# An antibody Fv against a cytotoxin from Candidatus Omnitrophota

The target is a cytotoxin, or possibly one domain of it, from an unclassified Candidatus Omnitrophota organism: MKNKKVVLSKTYEKAFARLPKEIREAAYEKIAFFLKDPSHPSLRVKKIKGTSYVWEMSVTMNYRITLQIGEDEVILRTTGTHDILRTR

The starting Fv, with heavy chain (HC) and light chain (LC) each numbered sequentially: VH: QVQLQESGPGLVAPSQSLSITCTVSGFSLTSKIINWVRQPPGKGLEWLGMILTSGNTFYNSALKSRLSISKDNSKSQVFLKMNSLHTDDTARYYCARNLFGFLDYWGQGTTVTVSS VL: DIVLTQSPASLSASVGETVTITCRASGNISYMLAWYQQKQGKSPQLLVYYVDNLADGVPSRFSGSGSGTQYSLKINSLQPDDFGSYYCQHDVNFQFTFGGGTKLEIK

Predicted complex (target, then binder):
Amino acid sequence: MKNKKVVLSKTYEKAFARLPKEIREAAYEKIAFFLKDPSHPSLRVKKIKGTSYVWEMSVTMNYRITLQIGEDEVILRTTGTHDILRTR
Amino acid sequence: QVQLQESGPGLVAPSQSLSITCTVSGFSLTSKIINWVRQPPGKGLEWLGMILTSGNTFYNSALKSRLSISKDNSKSQVFLKMNSLHTDDTARYYCARNLFGFLDYWGQGTTVTVSS
Amino acid sequence: DIVLTQSPASLSASVGETVTITCRASGNISYMLAWYQQKQGKSPQLLVYYVDNLADGVPSRFSGSGSGTQYSLKINSLQPDDFGSYYCQHDVNFQFTFGGGTKLEIK
Repeated sequence: MKNKKVVLSKTYEKAFARLPKEIREAAYEKIAFFLKDPSHPSLRVKKIKGTSYVWEMSVTMNYRITLQIGEDEVILRTTGTHDILRTR
Repeated sequence: QVQLQESGPGLVAPSQSLSITCTVSGFSLTSKIINWVRQPPGKGLEWLGMILTSGNTFYNSALKSRLSISKDNSKSQVFLKMNSLHTDDTARYYCARNLFGFLDYWGQGTTVTVSS
Repeated sequence: DIVLTQSPASLSASVGETVTITCRASGNISYMLAWYQQKQGKSPQLLVYYVDNLADGVPSRFSGSGSGTQYSLKINSLQPDDFGSYYCQHDVNFQFTFGGGTKLEIK
């Protein structure tokens, strides 16, 4: 994770802009915290079952960010509620 | 009412360190991010860094080796320290509140002159 | 790192005119682009965020637009209070970058 560049996908950009204000603030903080300490238990980073390279990070109880973690970069794939992410 | 106010030394000698305090009111440092920005006389804005609610920091990559940002949540204060000052560090220094990657409230700024 | 280049560097215009200020990025950037207004001797103030969203209290004669590498701030029907400097800004990878500024002068 250290020295990796964060890349925003077009899908993430659109989804983030539609989040409630308080959730946008929380998401911004979680991304920053992830870059500093990706293993911290409060982030609840876990690999999504049934995918090769997709991870999930908690923003709040109901909101998540999905990630793709590569060698040189972390791609923010999308964000939203559990329900929205499940139907993608 | 959201307010931010910077307090700094005014005049500092080259090679010394700069320390500026940002005092905030109307919100808690446990819930909002603070940024530091400077503006040399007659020039544009230069971002220096930020401190997150957690205390984690990010810095302008070009200045990172000389910068330190810290805070005291209970005193509602954010601190900027810059080492190894040059005359080029003469500027007005601002603290500003971060709203989703944009700066929605700014202090009045404090002028720091680096001169022998 | 992404560089933001504003043009023009300075601009003279009359009250009632419509002006457009541009911000060009050295590479494609996200929607996380903002515009700030700084009146002489004052602190900057947020004007536009997310490319085209007006900050609270900003008159509708201001508008932002753009995508990819090219972004614009348009001011319809200039008022005396609109003269000052304008800065674009973006945030990627938690590095804030400001444009060099555009000075908007009367006449």

Every structure and every verdict on binding here comes from computation, not measurement.

## Around target Tyr28 and Glu29

What does HC N98D do to the starting design? Asn98, in CDR-H3, only grazes target Tyr28. The mutant ranks lower and is set aside. It cannot be placed reliably on the target, and so faint an original contact does not explain why.

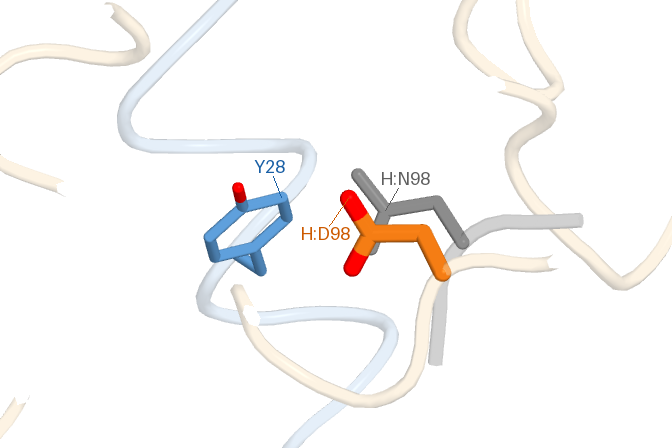
HC N98D near target Tyr28, with the old side chain in gray, the new one in orange and the target in blue. These views use one predicted model apiece and draw its polar contacts as dashes; a bond that most other predictions lack is treated as absent in the text.

How does LC F94G fare? Phe94, in CDR-L3, lies against target Tyr28, Ile31, Ala32 and Leu35. The substitution is predicted to impair binding and is not kept. No dependable model of the complex emerges. Glycine has no side chain, so it probably leaves this largely hydrophobic patch uncovered, and it may also loosen the loop.

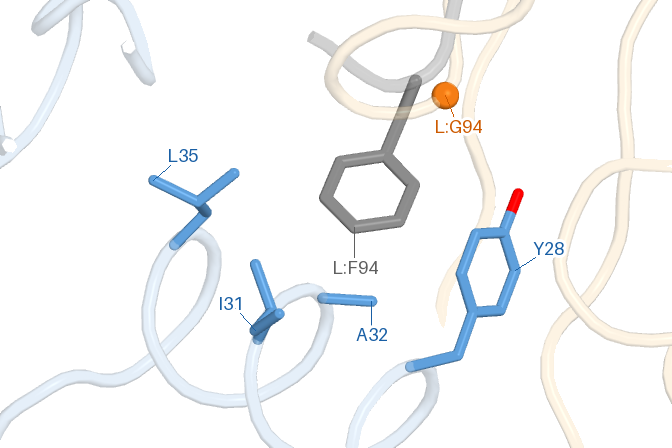
LC F94G laid onto the earlier design's pose, with target Tyr28, Ile31, Ala32 and Leu35.

What happens with HC T53Y? Thr53, in CDR-H2, rests against target Glu29 and hydrogen-bonds to it through both backbone and side chain. The calculation disfavors the mutant, so threonine stays. The new binding geometry is uncertain, but a tyrosine hydroxyl sits much farther from the backbone, and the ring may not fit so close to Glu29.

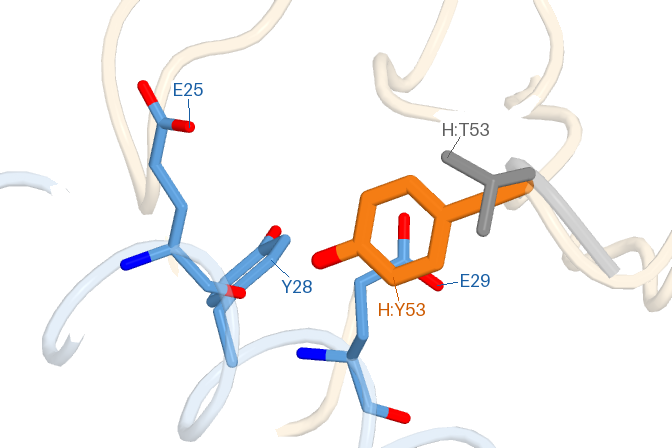
HC T53Y laid onto the earlier design's pose, with target Glu25, Tyr28 and Glu29.

What about LC F94Q? This puts a flexible, polar side chain where the phenyl ring meets target Tyr28, Ile31, Ala32 and Leu35. The mutant underperforms in silico, and the starting design remains the best so far. Again the complex cannot be modelled with confidence. Taken with glycine, this suggests that the patch needs a broad nonpolar surface, which glutamine does not supply.

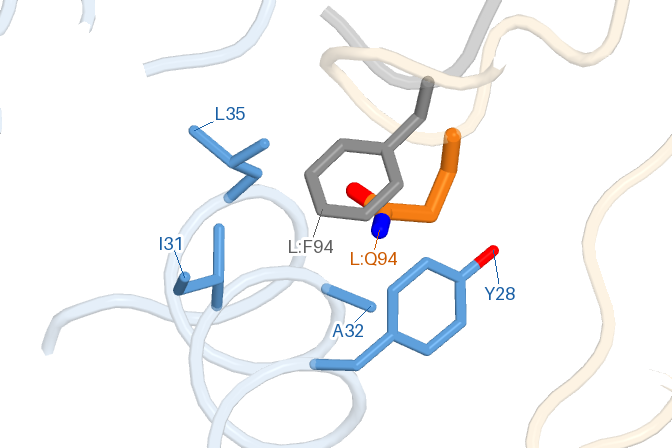
LC F94Q with target Tyr28, Ile31, Ala32 and Leu35.

## CDR-H2 and CDR-L1

What comes of HC N56Y? Asn56, in CDR-H2, makes only glancing contact with target Phe33. The result is a large predicted gain, and the mutant becomes the best design so far. Tyr56 lies against target Phe33, Lys36 and Asp37 and hydrogen-bonds to Asp37, while LC Asp91 settles against target Tyr28. Tyrosine likely suits this helix end because its ring covers nonpolar surface and its hydroxyl reaches a polar partner in the following loop.

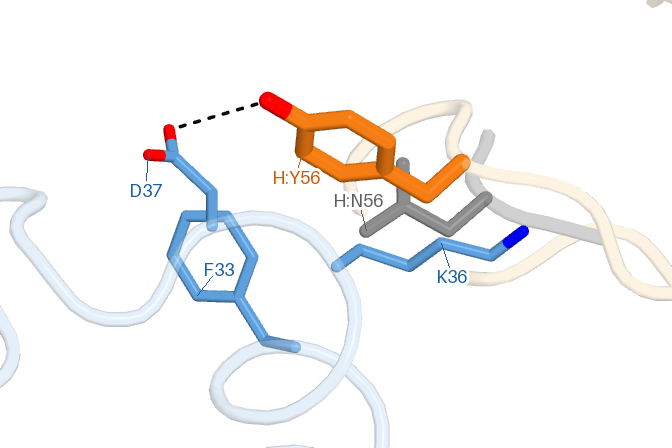
HC N56Y with target Phe33, Lys36 and Asp37.

How does nearby HC F58Y compare? Phe58 sits against target Ala32 and Lys36. The mutant ranks higher, and Tyr58 is carried forward along with Tyr56. The ring keeps its contacts and gains a hydrogen bond to the backbone of Ala32. Since the two side chains differ only by a hydroxyl, that bond is the likely source of the predicted improvement.

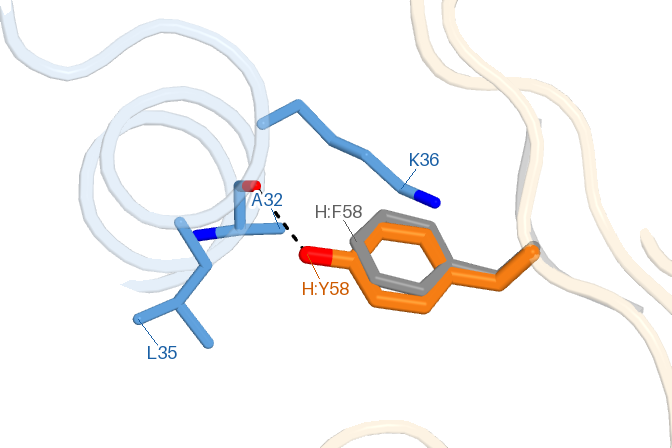
HC F58Y with target Ala32, Leu35 and Lys36.

What is the effect of LC S30P? Ser30, in CDR-L1, contacts target Glu13 in the best design so far. Predicted binding is essentially unchanged, and serine is retained. Proline touches both Leu8 and Glu13 of the target, but LC Asn93 no longer rests against target Val6. These small shifts in packing may cancel out.

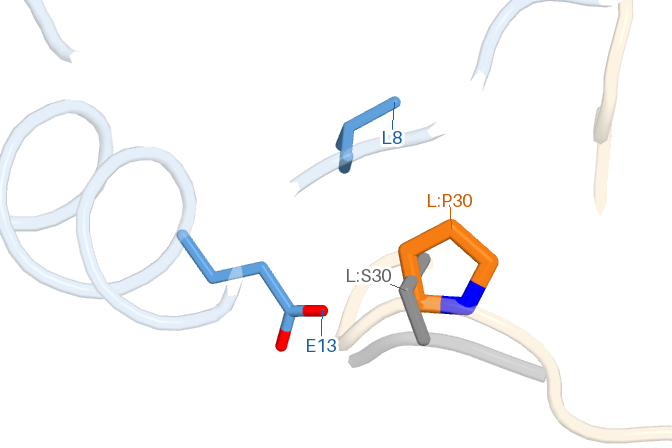
LC S30P with target Leu8 and Glu13.

Where does HC L52D leave the design? Leu52, in CDR-H2, is in nonpolar contact with target Ala32. The mutant ranks far lower and is dropped. No trustworthy arrangement of the complex is found. A plausible reason is that aspartate must give up water to sit against an alanine, which offers its charge nothing in return.

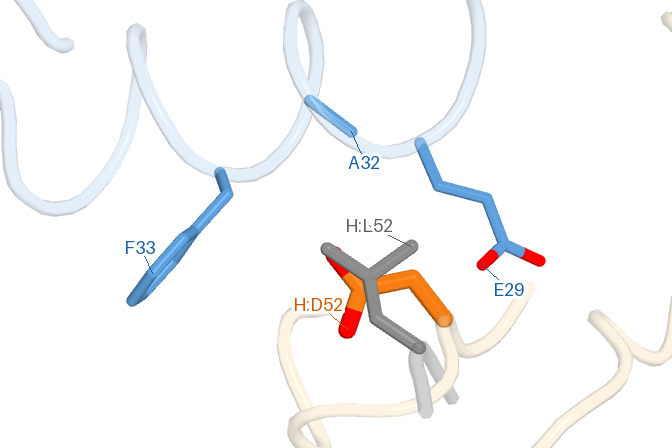
HC L52D with target Glu29, Ala32 and Phe33.

What follows from LC Y31R? Tyr31, in CDR-L1, leans on target Glu13. The calculation favors the substitution, which joins the best design so far. Arginine only brushes Glu13, with no salt bridge in the model. Elsewhere, LC Ser30 now meets target Leu8 and LC Tyr50 meets target Ala17. The benefit may be indirect, with removal of the ring letting the light chain settle against the target.

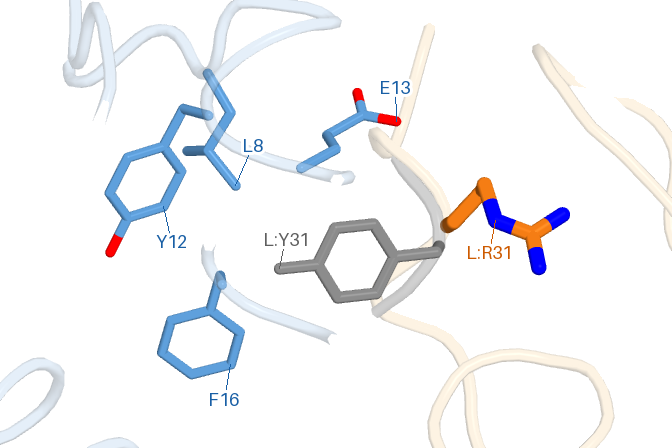
LC Y31R with target Leu8, Tyr12, Glu13 and Phe16.

## Along the target's acidic residues

How does HC L99Q perform? Leu99, in CDR-H3, lies along target Lys21 and Glu25. The mutant ranks about level with the best design so far and is not adopted. Glutamine stays against Glu25 and hydrogen-bonds to it, but leaves Lys21. HC Phe100 also loses target Phe16, and LC Asn93 loses its packing with target Val6. The new bond seems only to offset the lost contacts.

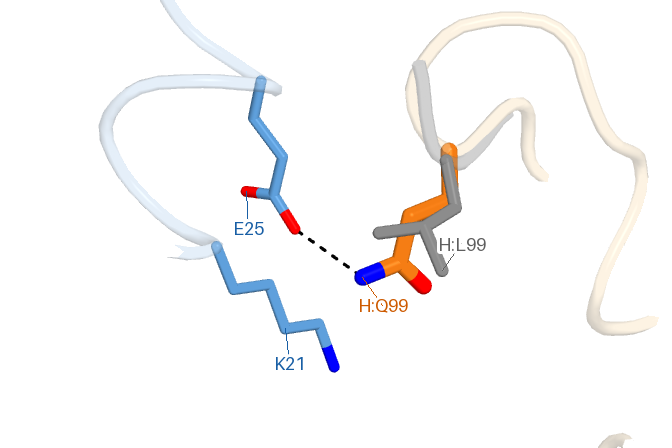
HC L99Q with target Lys21 and Glu25.

What does LC R31S change? Arg31 has just a marginal contact with target Glu13. There is neither a predicted gain nor a loss, so arginine stays. Serine is equally distant from any firm contact. Because a small neutral residue does as well as a long positive one, the earlier gain probably came from removing tyrosine and owed little to charge.

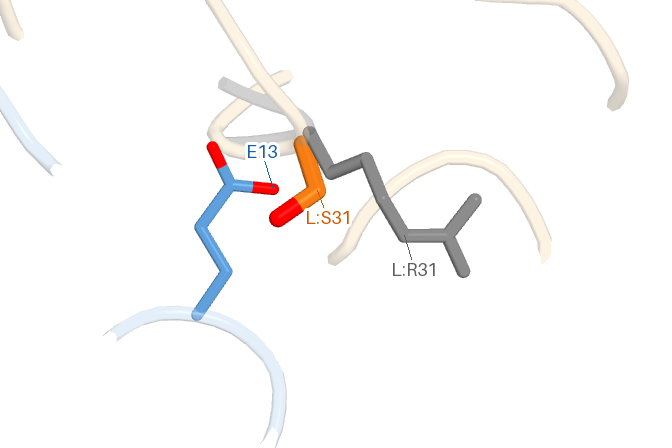
LC R31S with target Glu13.

And HC L52K? Leu52 touches target Glu29 and Ala32 in the best design so far, and lysine brings a charge opposite to that of Glu29. The outcome is a large predicted loss, and leucine is kept. The mutant has no reliably modelled position on the target. With both charges strongly disfavored, the site appears to need nonpolar packing, even with an acidic neighbor.

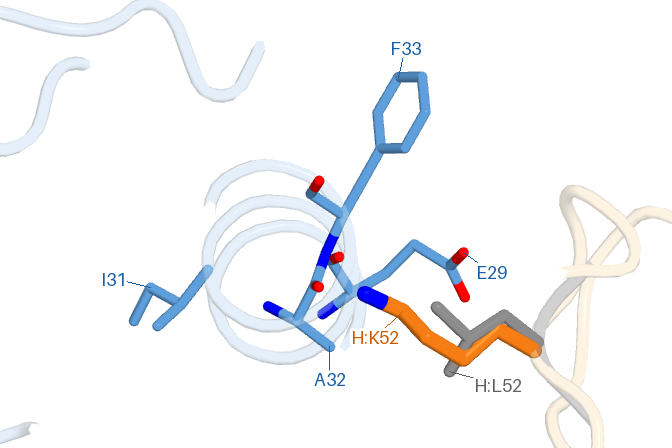
HC L52K laid onto the earlier design's pose, with target Glu29, Ile31, Ala32 and Phe33.

How does HC I33Q turn out? Ile33, in CDR-H1, presses against target Tyr28 and Glu29. The calculation finds little to choose between the two, and isoleucine remains. Glutamine still contacts Tyr28 and hydrogen-bonds to Glu29. HC Met50 gains contact with Tyr28, and the HC Ser54 backbone bonds to Glu29. Meanwhile, HC Asn98 loses a hydrogen bond to Tyr28, HC Phe100 parts from target Phe16, and LC Ser30 parts from target Leu8. This looks like an even trade.

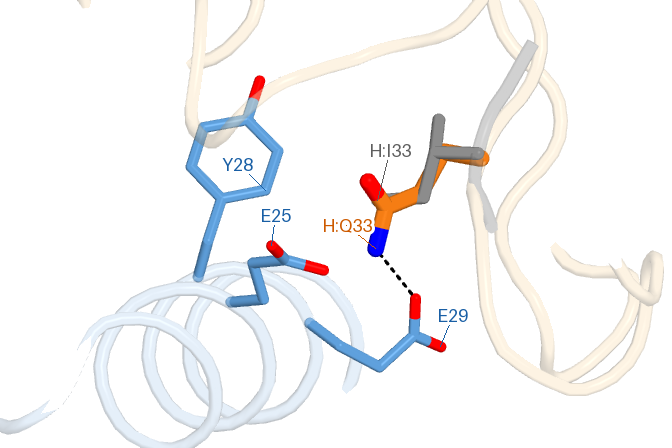
HC I33Q with target Glu25, Tyr28 and Glu29.

## Target Arg24 and the neighboring helix face

What does LC N53E bring? Asn53, in CDR-L2, has no consistent contact with the target. The substitution is predicted to improve binding and is carried forward. Glu53 forms a salt bridge with target Arg24, and LC Tyr50 gains contact with target Phe16, although HC Asn98 loses its hydrogen bond to Tyr28. Glutamate's extra length and negative charge probably let an idle position pair with the arginine.

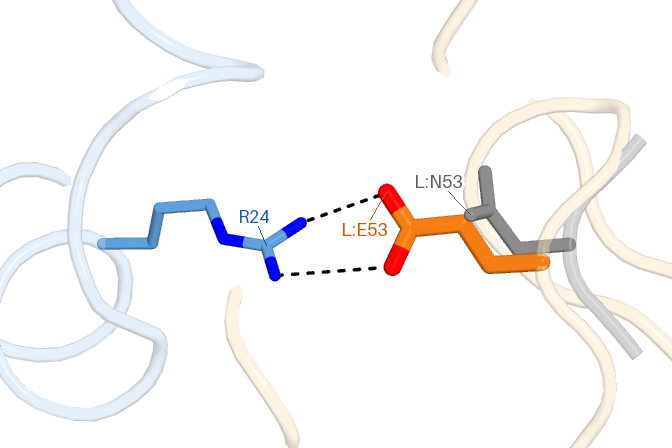
LC N53E with target Arg24.

What is the result of LC D91A? Asp91, in CDR-L3, both rests against target Tyr28 and hydrogen-bonds to it. The ranking hardly moves, and aspartate is retained. Alanine scarcely reaches Tyr28. LC Met32 and Phe96 come into contact with that ring as HC Ile33 and Asn98 lose it, and LC Asn93 slips away from target Lys5. The hydrogen bond appears dispensable, perhaps because other side chains can repack around Tyr28.

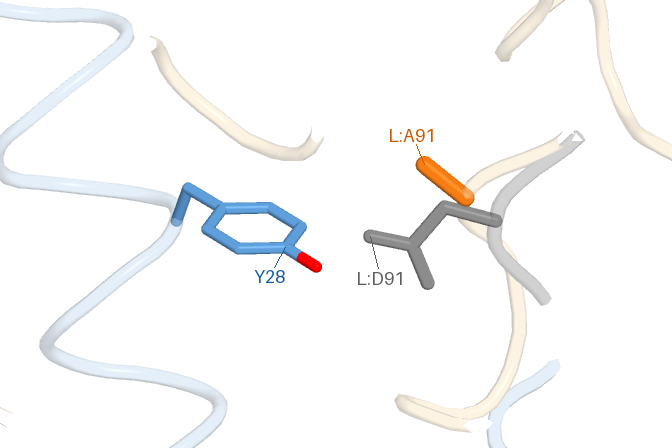
LC D91A with target Tyr28.

How does HC N98D behave in the present background? Asn98 now sits against target Tyr28. This time the mutant performs about as well in silico as the best design so far, which keeps asparagine. Asp98 makes only faint contact with target Glu25 and Tyr28. The contacts do not explain the difference from the earlier result, though the interface may now be anchored well enough elsewhere to absorb the change.

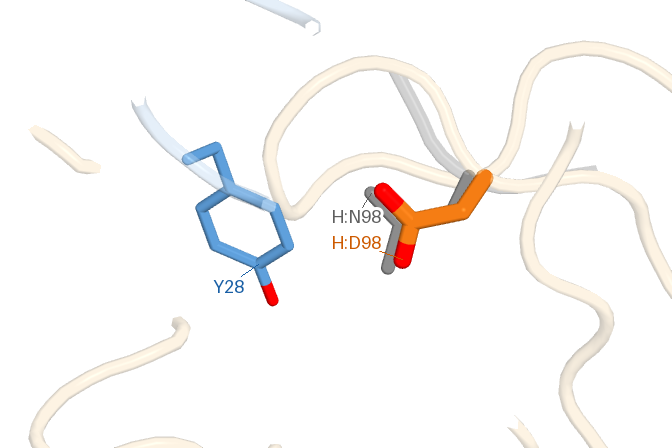
HC N98D in the later background, with target Tyr28.

What happens with HC Y58I? Tyr58 covers target Ala32 and Lys36 and hydrogen-bonds to the Ala32 backbone. The mutant ranks lower, so tyrosine stays. Isoleucine hardly reaches Ala32 and loses both Lys36 and the hydrogen bond, while LC Asn93 loses packing with target Val6. New contacts from HC Leu52 and the Ser54 backbone to target Glu29 do not make up for this. Hydrophobicity alone seems insufficient without tyrosine's reach and hydroxyl.

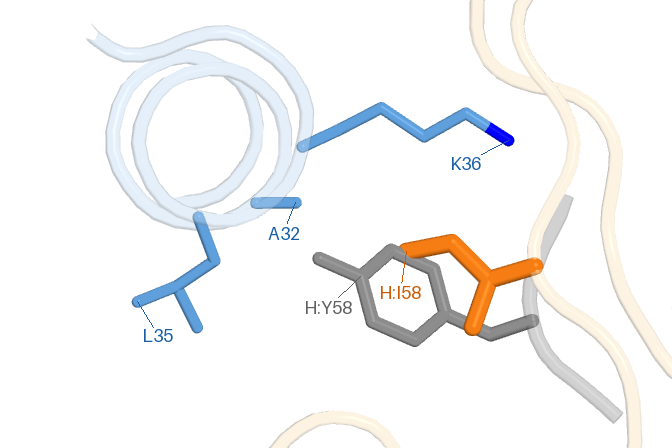
HC Y58I with target Ala32, Leu35 and Lys36.

How does HC T53S compare? Thr53 holds target Glu29 through packing and through backbone and side-chain hydrogen bonds. The substitution is neutral in the calculation and is not taken up. Serine gives up the packing but preserves the hydrogen bonding. Together with the tyrosine result, this suggests that a hydroxyl close to the backbone matters and the methyl group adds little.

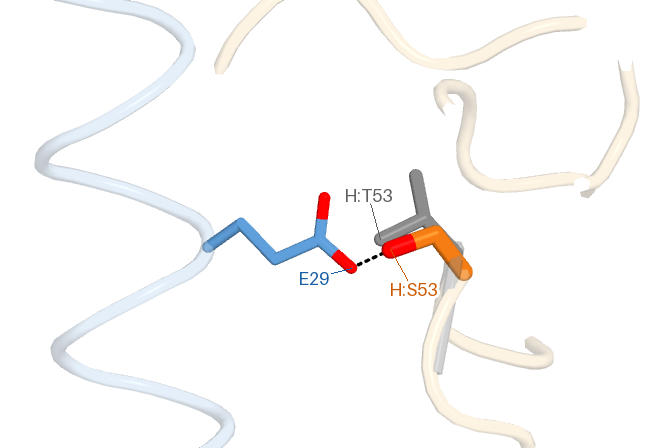
HC T53S with target Glu29.

## The whole interface

The best design overall carries HC N56Y and F58Y with LC Y31R and N53E. It ranks far higher than the starting Fv, and its interface is modelled with confidence.

Its sequence is: VH: QVQLQESGPGLVAPSQSLSITCTVSGFSLTSKIINWVRQPPGKGLEWLGMILTSGYTYYNSALKSRLSISKDNSKSQVFLKMNSLHTDDTARYYCARNLFGFLDYWGQGTTVTVSS VL: DIVLTQSPASLSASVGETVTITCRASGNISRMLAWYQQKQGKSPQLLVYYVDELADGVPSRFSGSGSGTQYSLKINSLQPDDFGSYYCQHDVNFQFTFGGGTKLEIK

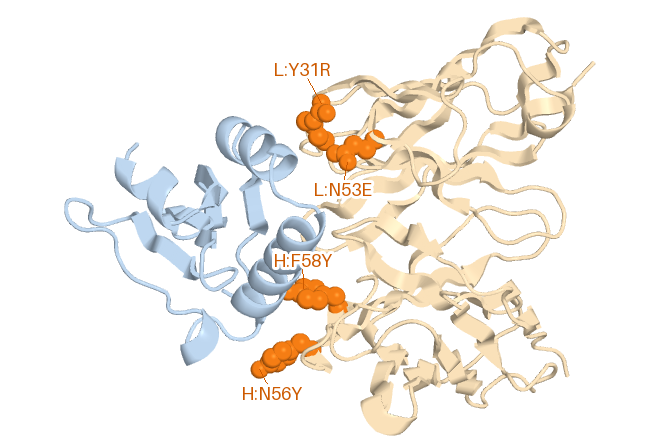
The final complex, with the target in pale blue, the binder in pale orange and the side chains that differ from the start as orange spheres.

What does this target want from a binder? The predictions favor nonpolar and aromatic cover along the helix face from target Tyr28 to Lys36. That means phenylalanine at LC 94 and leucine at HC 52, both meeting Ala32. It also means tyrosines at HC 56 and 58, whose rings pack while their hydroxyls reach target Asp37 and the Ala32 backbone.

Around that core, the predictions favor a small hydroxyl-bearing residue at HC 53 for target Glu29 and a glutamate at LC 53 for target Arg24. The final model also has HC Lys32 paired with target Glu25, and HC Phe100 against target Phe16, Arg24, Glu25 and Tyr28, though neither position was varied.

The calculation disfavors either charge at HC 52, glycine or glutamine at LC 94, tyrosine at HC 53 and isoleucine at HC 58. At LC 31, arginine or serine is preferred to tyrosine. HC 33 and 99 and LC 30 and 91 tolerate the substitutions tried, while tolerance at HC 98 depends on the background. A new hydrogen bond seems to bring a predicted gain mainly when the surrounding packing survives.